# Side-chain replacements in a minibinder against a Polaribacter DUF1569 protein

Target, a DUF1569 domain-containing protein from Polaribacter: MTKFNQLRKPIISWVDFLNFDEVRAKLSTLKVDNAPVFGKMNSQQMIEHLSAVTQIANGNWKVDAFVSDDKMARRRPFLNTENELQMGFKASFLSEEPNDLKFTSIDAAIDDLINQIQVFVKVFTDDKNRIIVHPFFGELDFDYWKKFQVKHFTHHFKQFGLV

Starting minibinder, 78 residues: MTEEEKKEVLERFNKRLKKEYDKLTPSQQKLAKPFIPMAGFMFGEGAVLTYIDMVNLSPDEAIDDKLEDVAYRIKKNE

In silico complex, binder last:
């Protein structure tokens, strides 16, 4: 991190996604029609997005790597930095439509997300040597998956003003 | 980076991504569509800016690197 970049960064309120009570409490303040600060997802679509990524993290959803092995290995050290995932602006022609909702209510989506996080913890507690492939960062152990999830939850909590 | 510099980098990325996307056959475009959202899925809309922070590349090098990722994914699924 260059000195110039450090001077421009705010203090980051990282989301402890493993604090289930806090995650539920924050997400329960949302209504489906809350407007995001950036992006196109409504609040329930965002919660279901976090659940889908957590299903990659816990092995229930297997995805192929997006990038070559060399690039994944080169990018993995970013997870050890204090850098956030960057907020983007809308790409004019990359109009990415959010996924259709799976759950009938925001509360049901929150319940599912918490359950998927609990499965994530159990998978790695049951096998401390478990490796699960991240499509961008490659082979991650529990510590590296946690580092990614902290950045990812923080990014989306900021998307809806929760941190 | 300043907010103006971030905006310029993202505009250049979008122009180049559209140029490369427009070169694809209709069949390749259909393959690419799900993977472009999935790449944004993992990093949000600022994946290129995250690359600049990760690897200390120039803006154009980071854009090239990200476009290679998209091409790699398309080719893997043909």
């Amino acid at each position: 991190m260059t000195k110039f970049n450090q001077l421009r960064k705010p203090i980051i309120s990282w989301v402890d996604f493993l604090n289930f009570d806090e995650v539920r409490a924050k997400l329960s303040t949302l209504k489906v029609d809350n407007a995001p600060v950036f992006g196109k997802m409504n609040s329930q679509q965002m919660i279901e997005h976090l659940s889908a990524v957590t299903q990659i993290a816990n092995g229930n959803w297997k995805v192929d790597a997006f990038v070559s092995d060399d690039k994944m290995a080169r990018r993995r050290p970013f997870l050890n930095t204090e850098n956030e995932l960057q907020m983007g602006f809308k790409a004019s022609f990359l109009s990415e439509e959010p996924n259709d909702l799976k759950f009938t209510s925001i509360d049901a989506a929150i319940d599912d997300l918490i359950n998927q996080i609990q499965v994530f913890v159990k998978v790695f507690t049951d096998d401390k040597n478990r490796i699960i492939v991240h499509p961008f960062f490659g082979e991650l152990d529990f510590d590296y998956w946690k580092k990614f999830q902290v950045k990812h939850f923080t990014h989306h909590f900021k998307q809806f003003g929760l941190v | 980076m300043t907010e103006e510099e971030k905006k310029e980098v993202l505009e250049r990325f979008n122009k180049r991504l559209k140029k490369e996307y427009d070169k694809l056959t209709p069949s390749q475009q259909k393959l690419a569509k799900p993977f472009i959202p999935m790449a944004g899925f993992m990093f949000g809309e600022g994946a290129v800016l995250t690359y600049i922070d990760m690897v200390n590349l120039s803006p154009d090098e980071a854009i090239d690197d990200k476009l290679e990722d998209v091409a790699y994914r398309i080719k893997k699924n043909e």

The site on the target combined helices, strands and loops. It offered nonpolar side chains, including V53, F66, F78, F93, L94, F136 and F137, along with the basic residues K71, R74 and R75 and the acidic E96.

All structures and binding outcomes here were computed rather than measured. Each variant was built on and compared with the working design, meaning the best design up to that point. Initially this was the starting minibinder, which could not be placed reliably on the target.

## 1. G40R

With G40R, the binder ended up with worse predicted binding. The replacement put a long, positively charged side chain on helix 2 where there had been none. Neither version had a dependable pose, so contacts could not explain the result, and the glycine stayed.

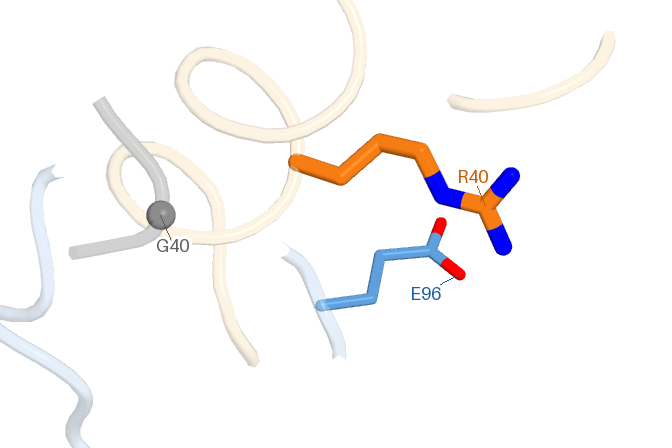
G40R near target E96, with the old binder laid onto the new pose; close-ups show the old side chain in gray, the new one in orange and target residues in blue. Throughout, dashed lines are the polar contacts of just the one model drawn; the discussion ignores those that don't recur across predictions.

## 2. F43L and R73F

When F43L and R73F were introduced together, predicted binding improved greatly. The binder now took up a defined pose, with L43 in helix 2 against target F136 and F137, and F73 in helix 4 against target F66. Both nonpolar side chains plausibly suited these aromatic partners, although neither replacement was tested alone. This variant became the working design.

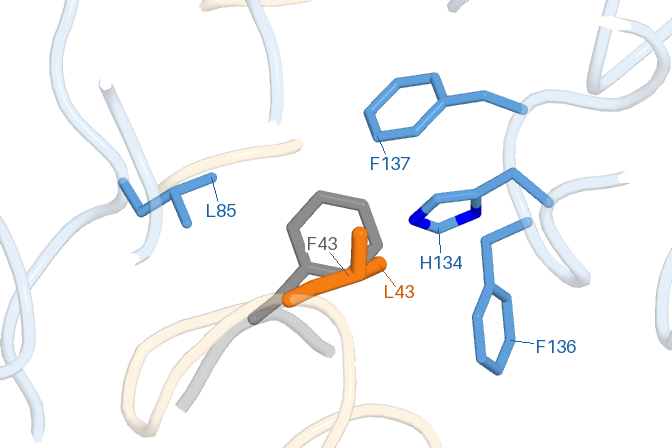
F43L with target L85, H134, F136 and F137.

## 3. Y72V

The Y72V variant was set against the working design, and its predicted binding was inferior. In helix 4, Y72 had rested on target F66, V67 and S68, whereas valine kept no lasting contact, probably because it was too short to reach that loop. Other contacts were both gained and lost, and the tyrosine was retained.

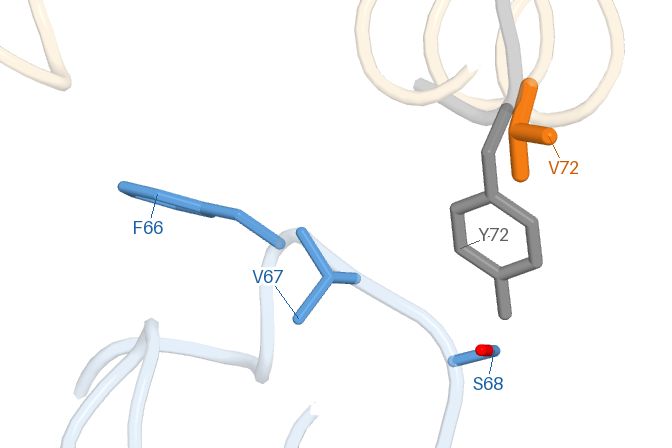
Y72V with target F66, V67 and S68.

## 4. F41M and M54L

As for F41M with M54L, the binder was predicted to bind far worse, and the pair was dropped. Binder F41 in helix 2 had lain against target H49 and V53, and binder M54 in helix 3 against target R75, F78 and F137. The variant had no reliable pose. Both new residues were still hydrophobic, which suggested that shape mattered at one or both positions.

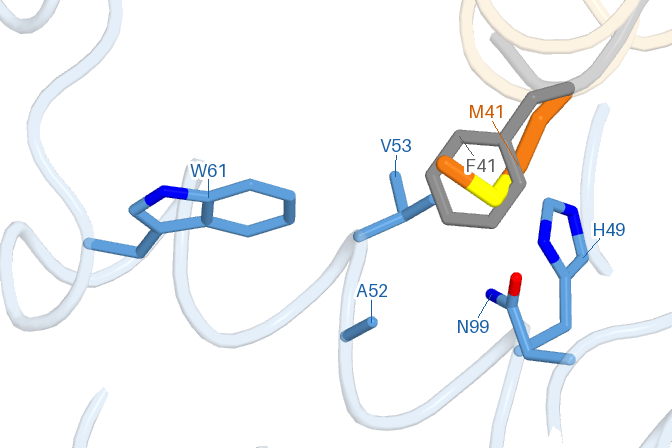
F41M with target H49, A52, V53, W61 and N99.

## 5. D65Q

When D65Q was introduced, predicted binding was left essentially unchanged. In helix 4, D65 had formed salt bridges with target K71 and R75. Glutamine still leaned on K71 and made a hydrogen bond to R75, so a neutral polar group seemed an adequate substitute. The working design kept D65.

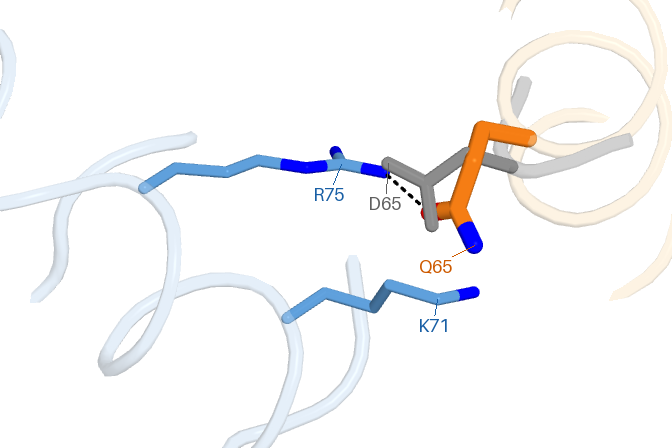
D65Q with target K71 and R75.

## 6. E68D and F73Y

The variant carrying E68D and F73Y was indistinguishable from the working design in predicted binding and was not adopted. In helix 4, the shorter D68 gave up a salt bridge to target K71 and only grazed it, while Y73 met target F66 as phenylalanine had. Unless the effects cancelled, the bridge was dispensable and the added hydroxyl tolerated.

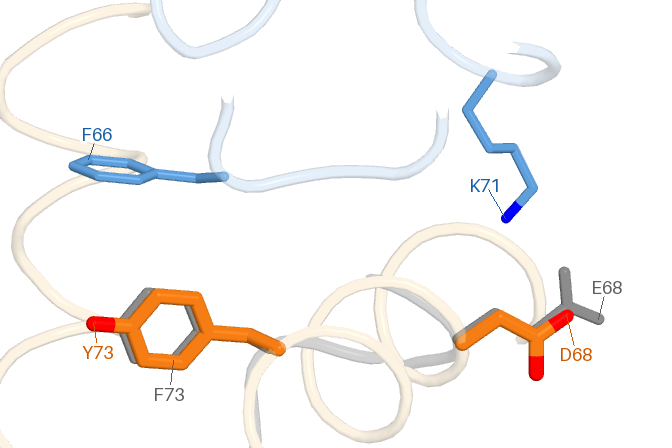
F73Y and E68D with target F66 and K71.

## 7. K18F

With K18F, modelled binding ended up far worse, so the lysine stayed. K18 in helix 1 had touched target F93, and phenylalanine reached L94 as well. However, binder F41 moved from target H49 and V53 to L85 and F148, and binder M42 left target P135. The extra local packing may have come at the expense of the fit of helix 2.

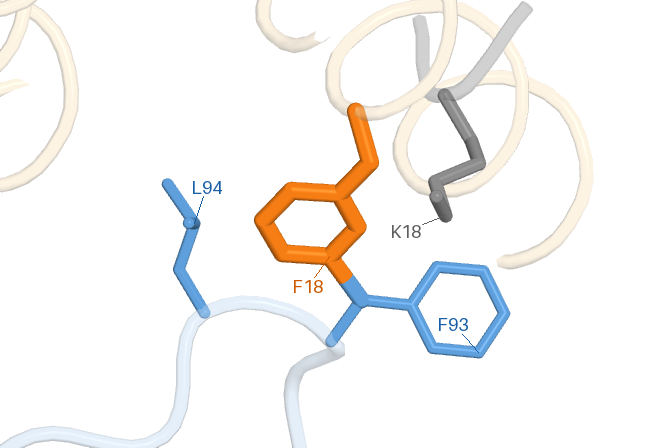
K18F with target F93 and L94.

## 8. M38W

When M38W was introduced, predicted binding weakened sharply. M38 in helix 2 had sat against target F66, but tryptophan lay on target S92 and E97 in a shifted pose. Binder L17 and Y21 lost target F93, and binder F35 lost target F136. The rigid indole was probably too bulky for the earlier arrangement, and methionine was kept.

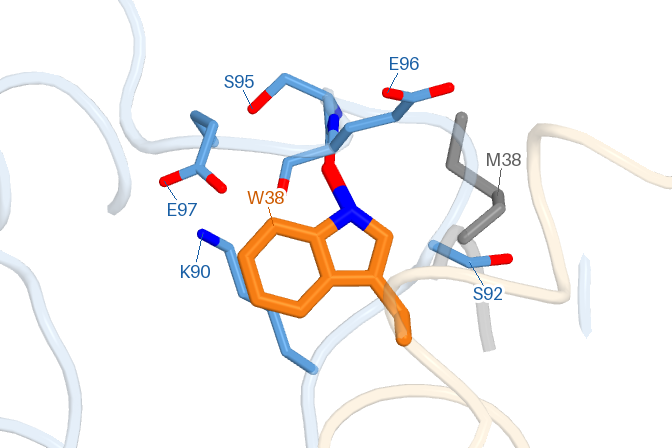
M38W with target K90, S92, S95, E96 and E97, the old binder laid onto the new pose.

## 9. E45M

Set against the working design, the E45M variant was far inferior in computed binding and was discarded. The binder's loop residue E45 had contacted target F38 and made a backbone hydrogen bond to target H155. Methionine held neither, and binder F41, M42 and L43 each lost some packing. Glutamate may have helped position the loop and the adjoining helix.

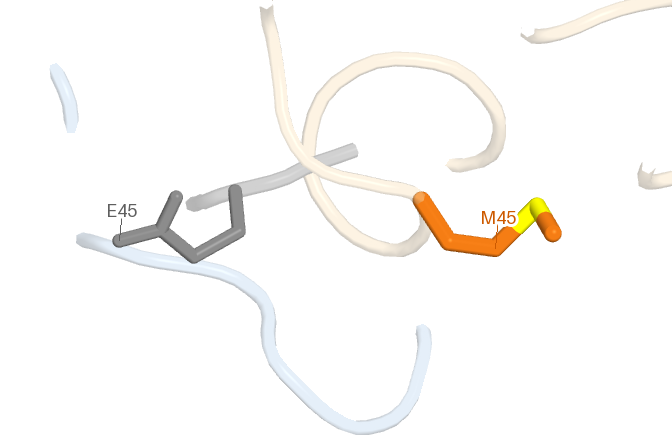
E45M, with the old binder laid onto the new pose and no target residue near enough to draw.

## 10. F41D and V55D

As for F41D with V55D, the binder was predicted to bind worse. Binder position 41 traded its packing against target H49 and V53 for a hydrogen bond to target H156, while D55 in helix 3 added a salt bridge to target R74. Binder F35 and A39 also came away from target F136. The lost nonpolar contact may have outweighed the polar gains, but the replacements were not separated. Neither was kept.

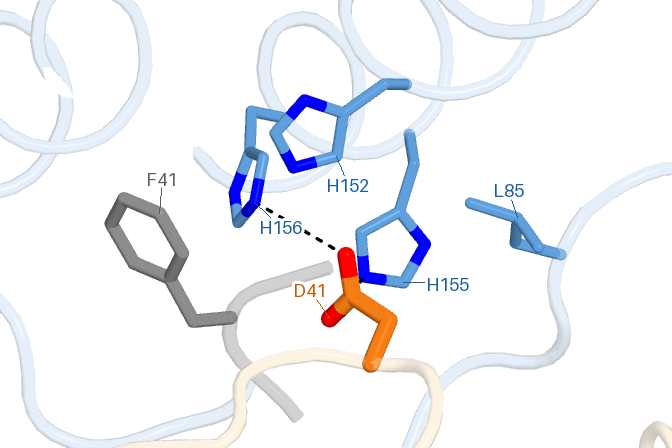
F41D with target L85, H152, H155 and H156, the old binder laid onto the new pose.

## 11. F41M and M54A

When F41M and M54A were introduced, predicted binding was greatly weakened, and the pair was rejected. No trustworthy pose remained. Alanine removed most of the side chain that had reached target R75, F78 and F137. Because this variant shared F41M with variant 4, though, losing the ring beside target H49 and V53 could also have explained both results.

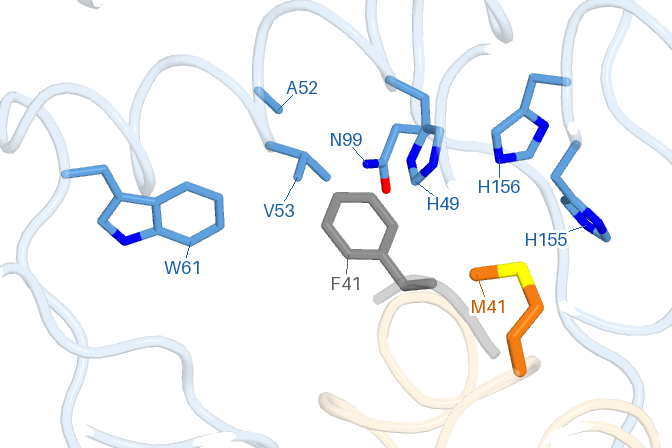
F41M with target residues including H49, V53 and W61, the variant laid onto the earlier design's pose.

## 12. D53G and Y72G

The variant with D53G and Y72G was compared with the working design, and its predicted binding was far inferior. D53 in helix 3 had contacted target F78 and N83 and hydrogen-bonded to Q86, while binder Y72 had covered the target's F66 loop. With both side chains gone, the binder could not be placed with confidence. Glycine may also have loosened the helices. Both original residues stayed.

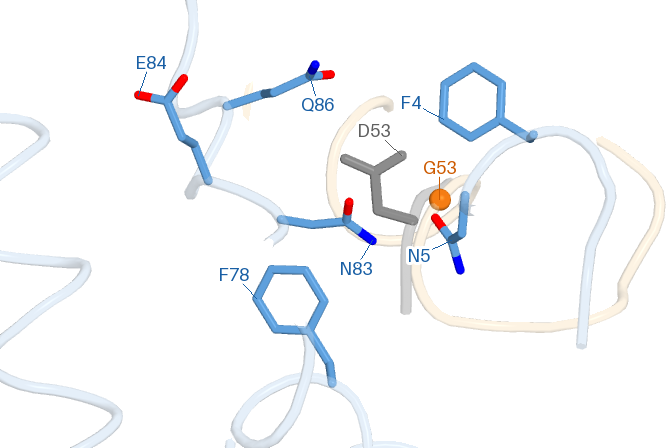
D53G with target residues including F78, N83, E84 and Q86.

## 13. L43M

With L43M, the binder was expected to bind about as well as before. Methionine kept contact with target F136 but not F137, and binder E45 and D53 lost some packing. Position 43 appeared to accept either flexible nonpolar side chain, and leucine was retained.

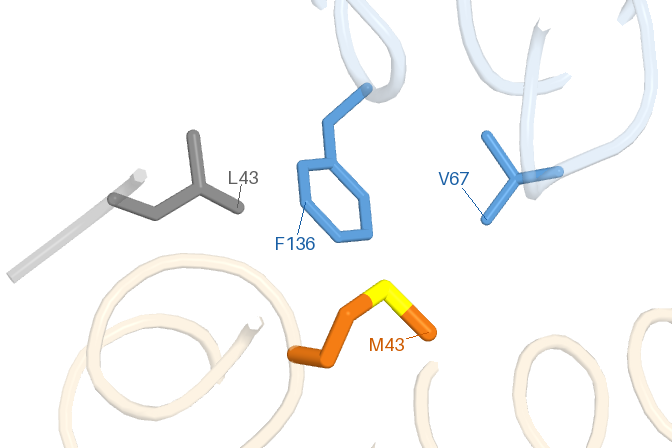
L43M with target V67 and F136, the old binder laid onto the new pose.

## 14. P37K

When P37K was introduced, predicted binding improved greatly. P37 in helix 2 had simply rested against target E96, whereas lysine added a salt bridge to it. Binder F35 also gained target V67, and binder M38 gained target P135 and F136. Charge pairing probably helped, and removing proline may have let the helix settle more closely. This variant became the working design.

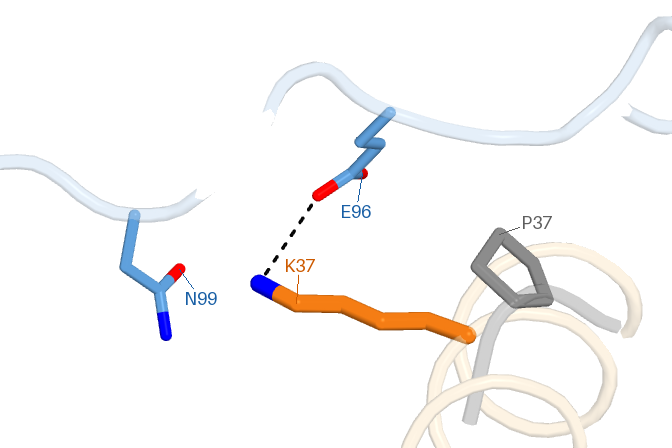
P37K with target E96 and N99.

## 15. G40D

The G40D variant was set against the new working design, and its predicted binding was superior, so it was carried forward. Glycine had made no persistent contact, and aspartate only brushed target S95. Elsewhere, binder N14 gained a hydrogen bond to the backbone of target F93, while binder D65 lost a backbone hydrogen bond to target K71. These small changes did not clearly explain the gain.

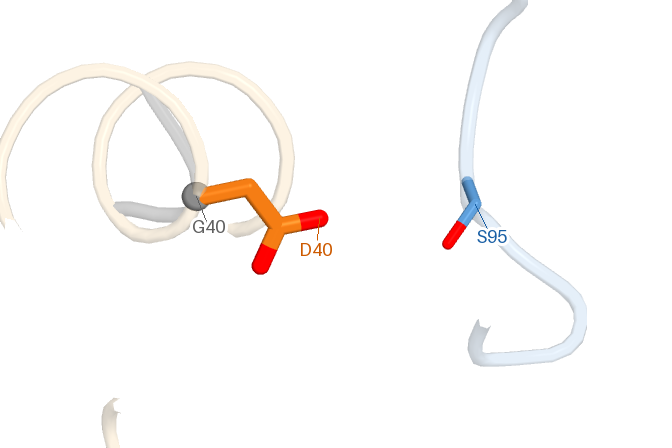
G40D with target S95.

## 16. A47S

As for A47S, predicted binding ended up about the same. Neither alanine nor serine at this helix 3 position engaged the target steadily, which was consistent with the neutral result. Alanine stayed.

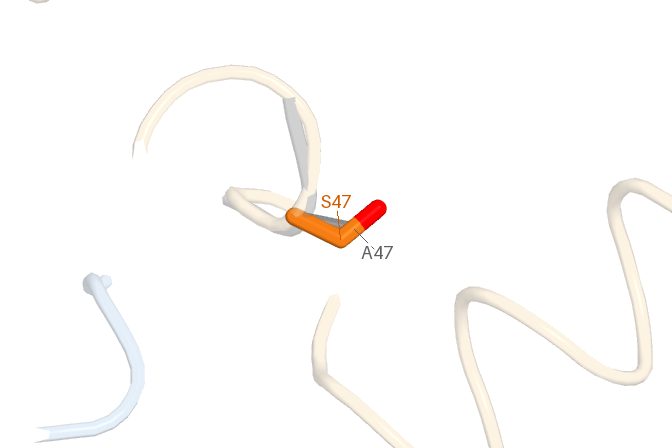
A47S, with no target residue near enough to draw.

## The final design

The best design overall carried P37K, G40D, F43L and R73F: MTEEEKKEVLERFNKRLKKEYDKLTPSQQKLAKPFIKMADFMLGEGAVLTYIDMVNLSPDEAIDDKLEDVAYFIKKNE

Its predicted binding was far better than that of the start, and its interface was modelled with confidence.

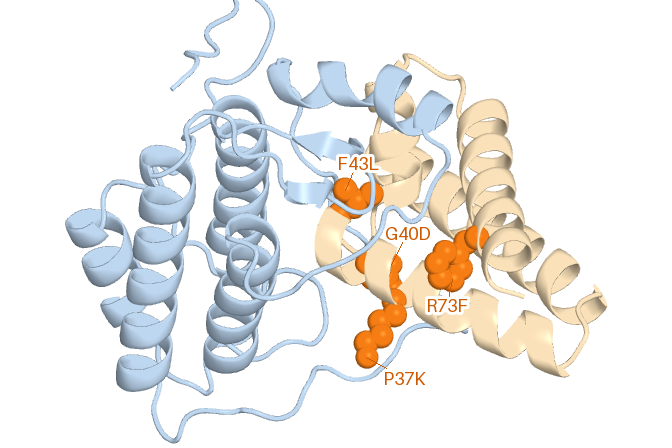
The final complex, with the target in pale blue, the binder in pale orange and side chains that differ from the start as orange spheres.

## What the target wanted from a binder

The predictions favored well-fitted nonpolar side chains against the target's hydrophobic patches. Binder M38, M42 and L43 gathered around target F136, binder Y72 and F73 met target F66, and binder L17, K18 and Y21 covered target F93. Leucine or methionine served at position 43, and an aromatic ring at 73. Keeping binder F41 against target H49 and V53, and binder M54 against target F78 and F137, was also favored, although neither was changed alone.

Among polar binder residues, the predictions favored lysine at 37 opposite target E96, aspartate at 40 and glutamate at 45. Acidic residues at 65, 68 and 69 faced the target's K71 and R75 patch, with glutamine tolerated at 65.

The changes to avoid, by these predictions, were phenylalanine at 18, tryptophan at 38, methionine at 45, a small side chain at 72 and, on the uncertain evidence of the starting design, arginine at 40. Added hydrophobicity was disfavored where it disturbed the packing of helix 2.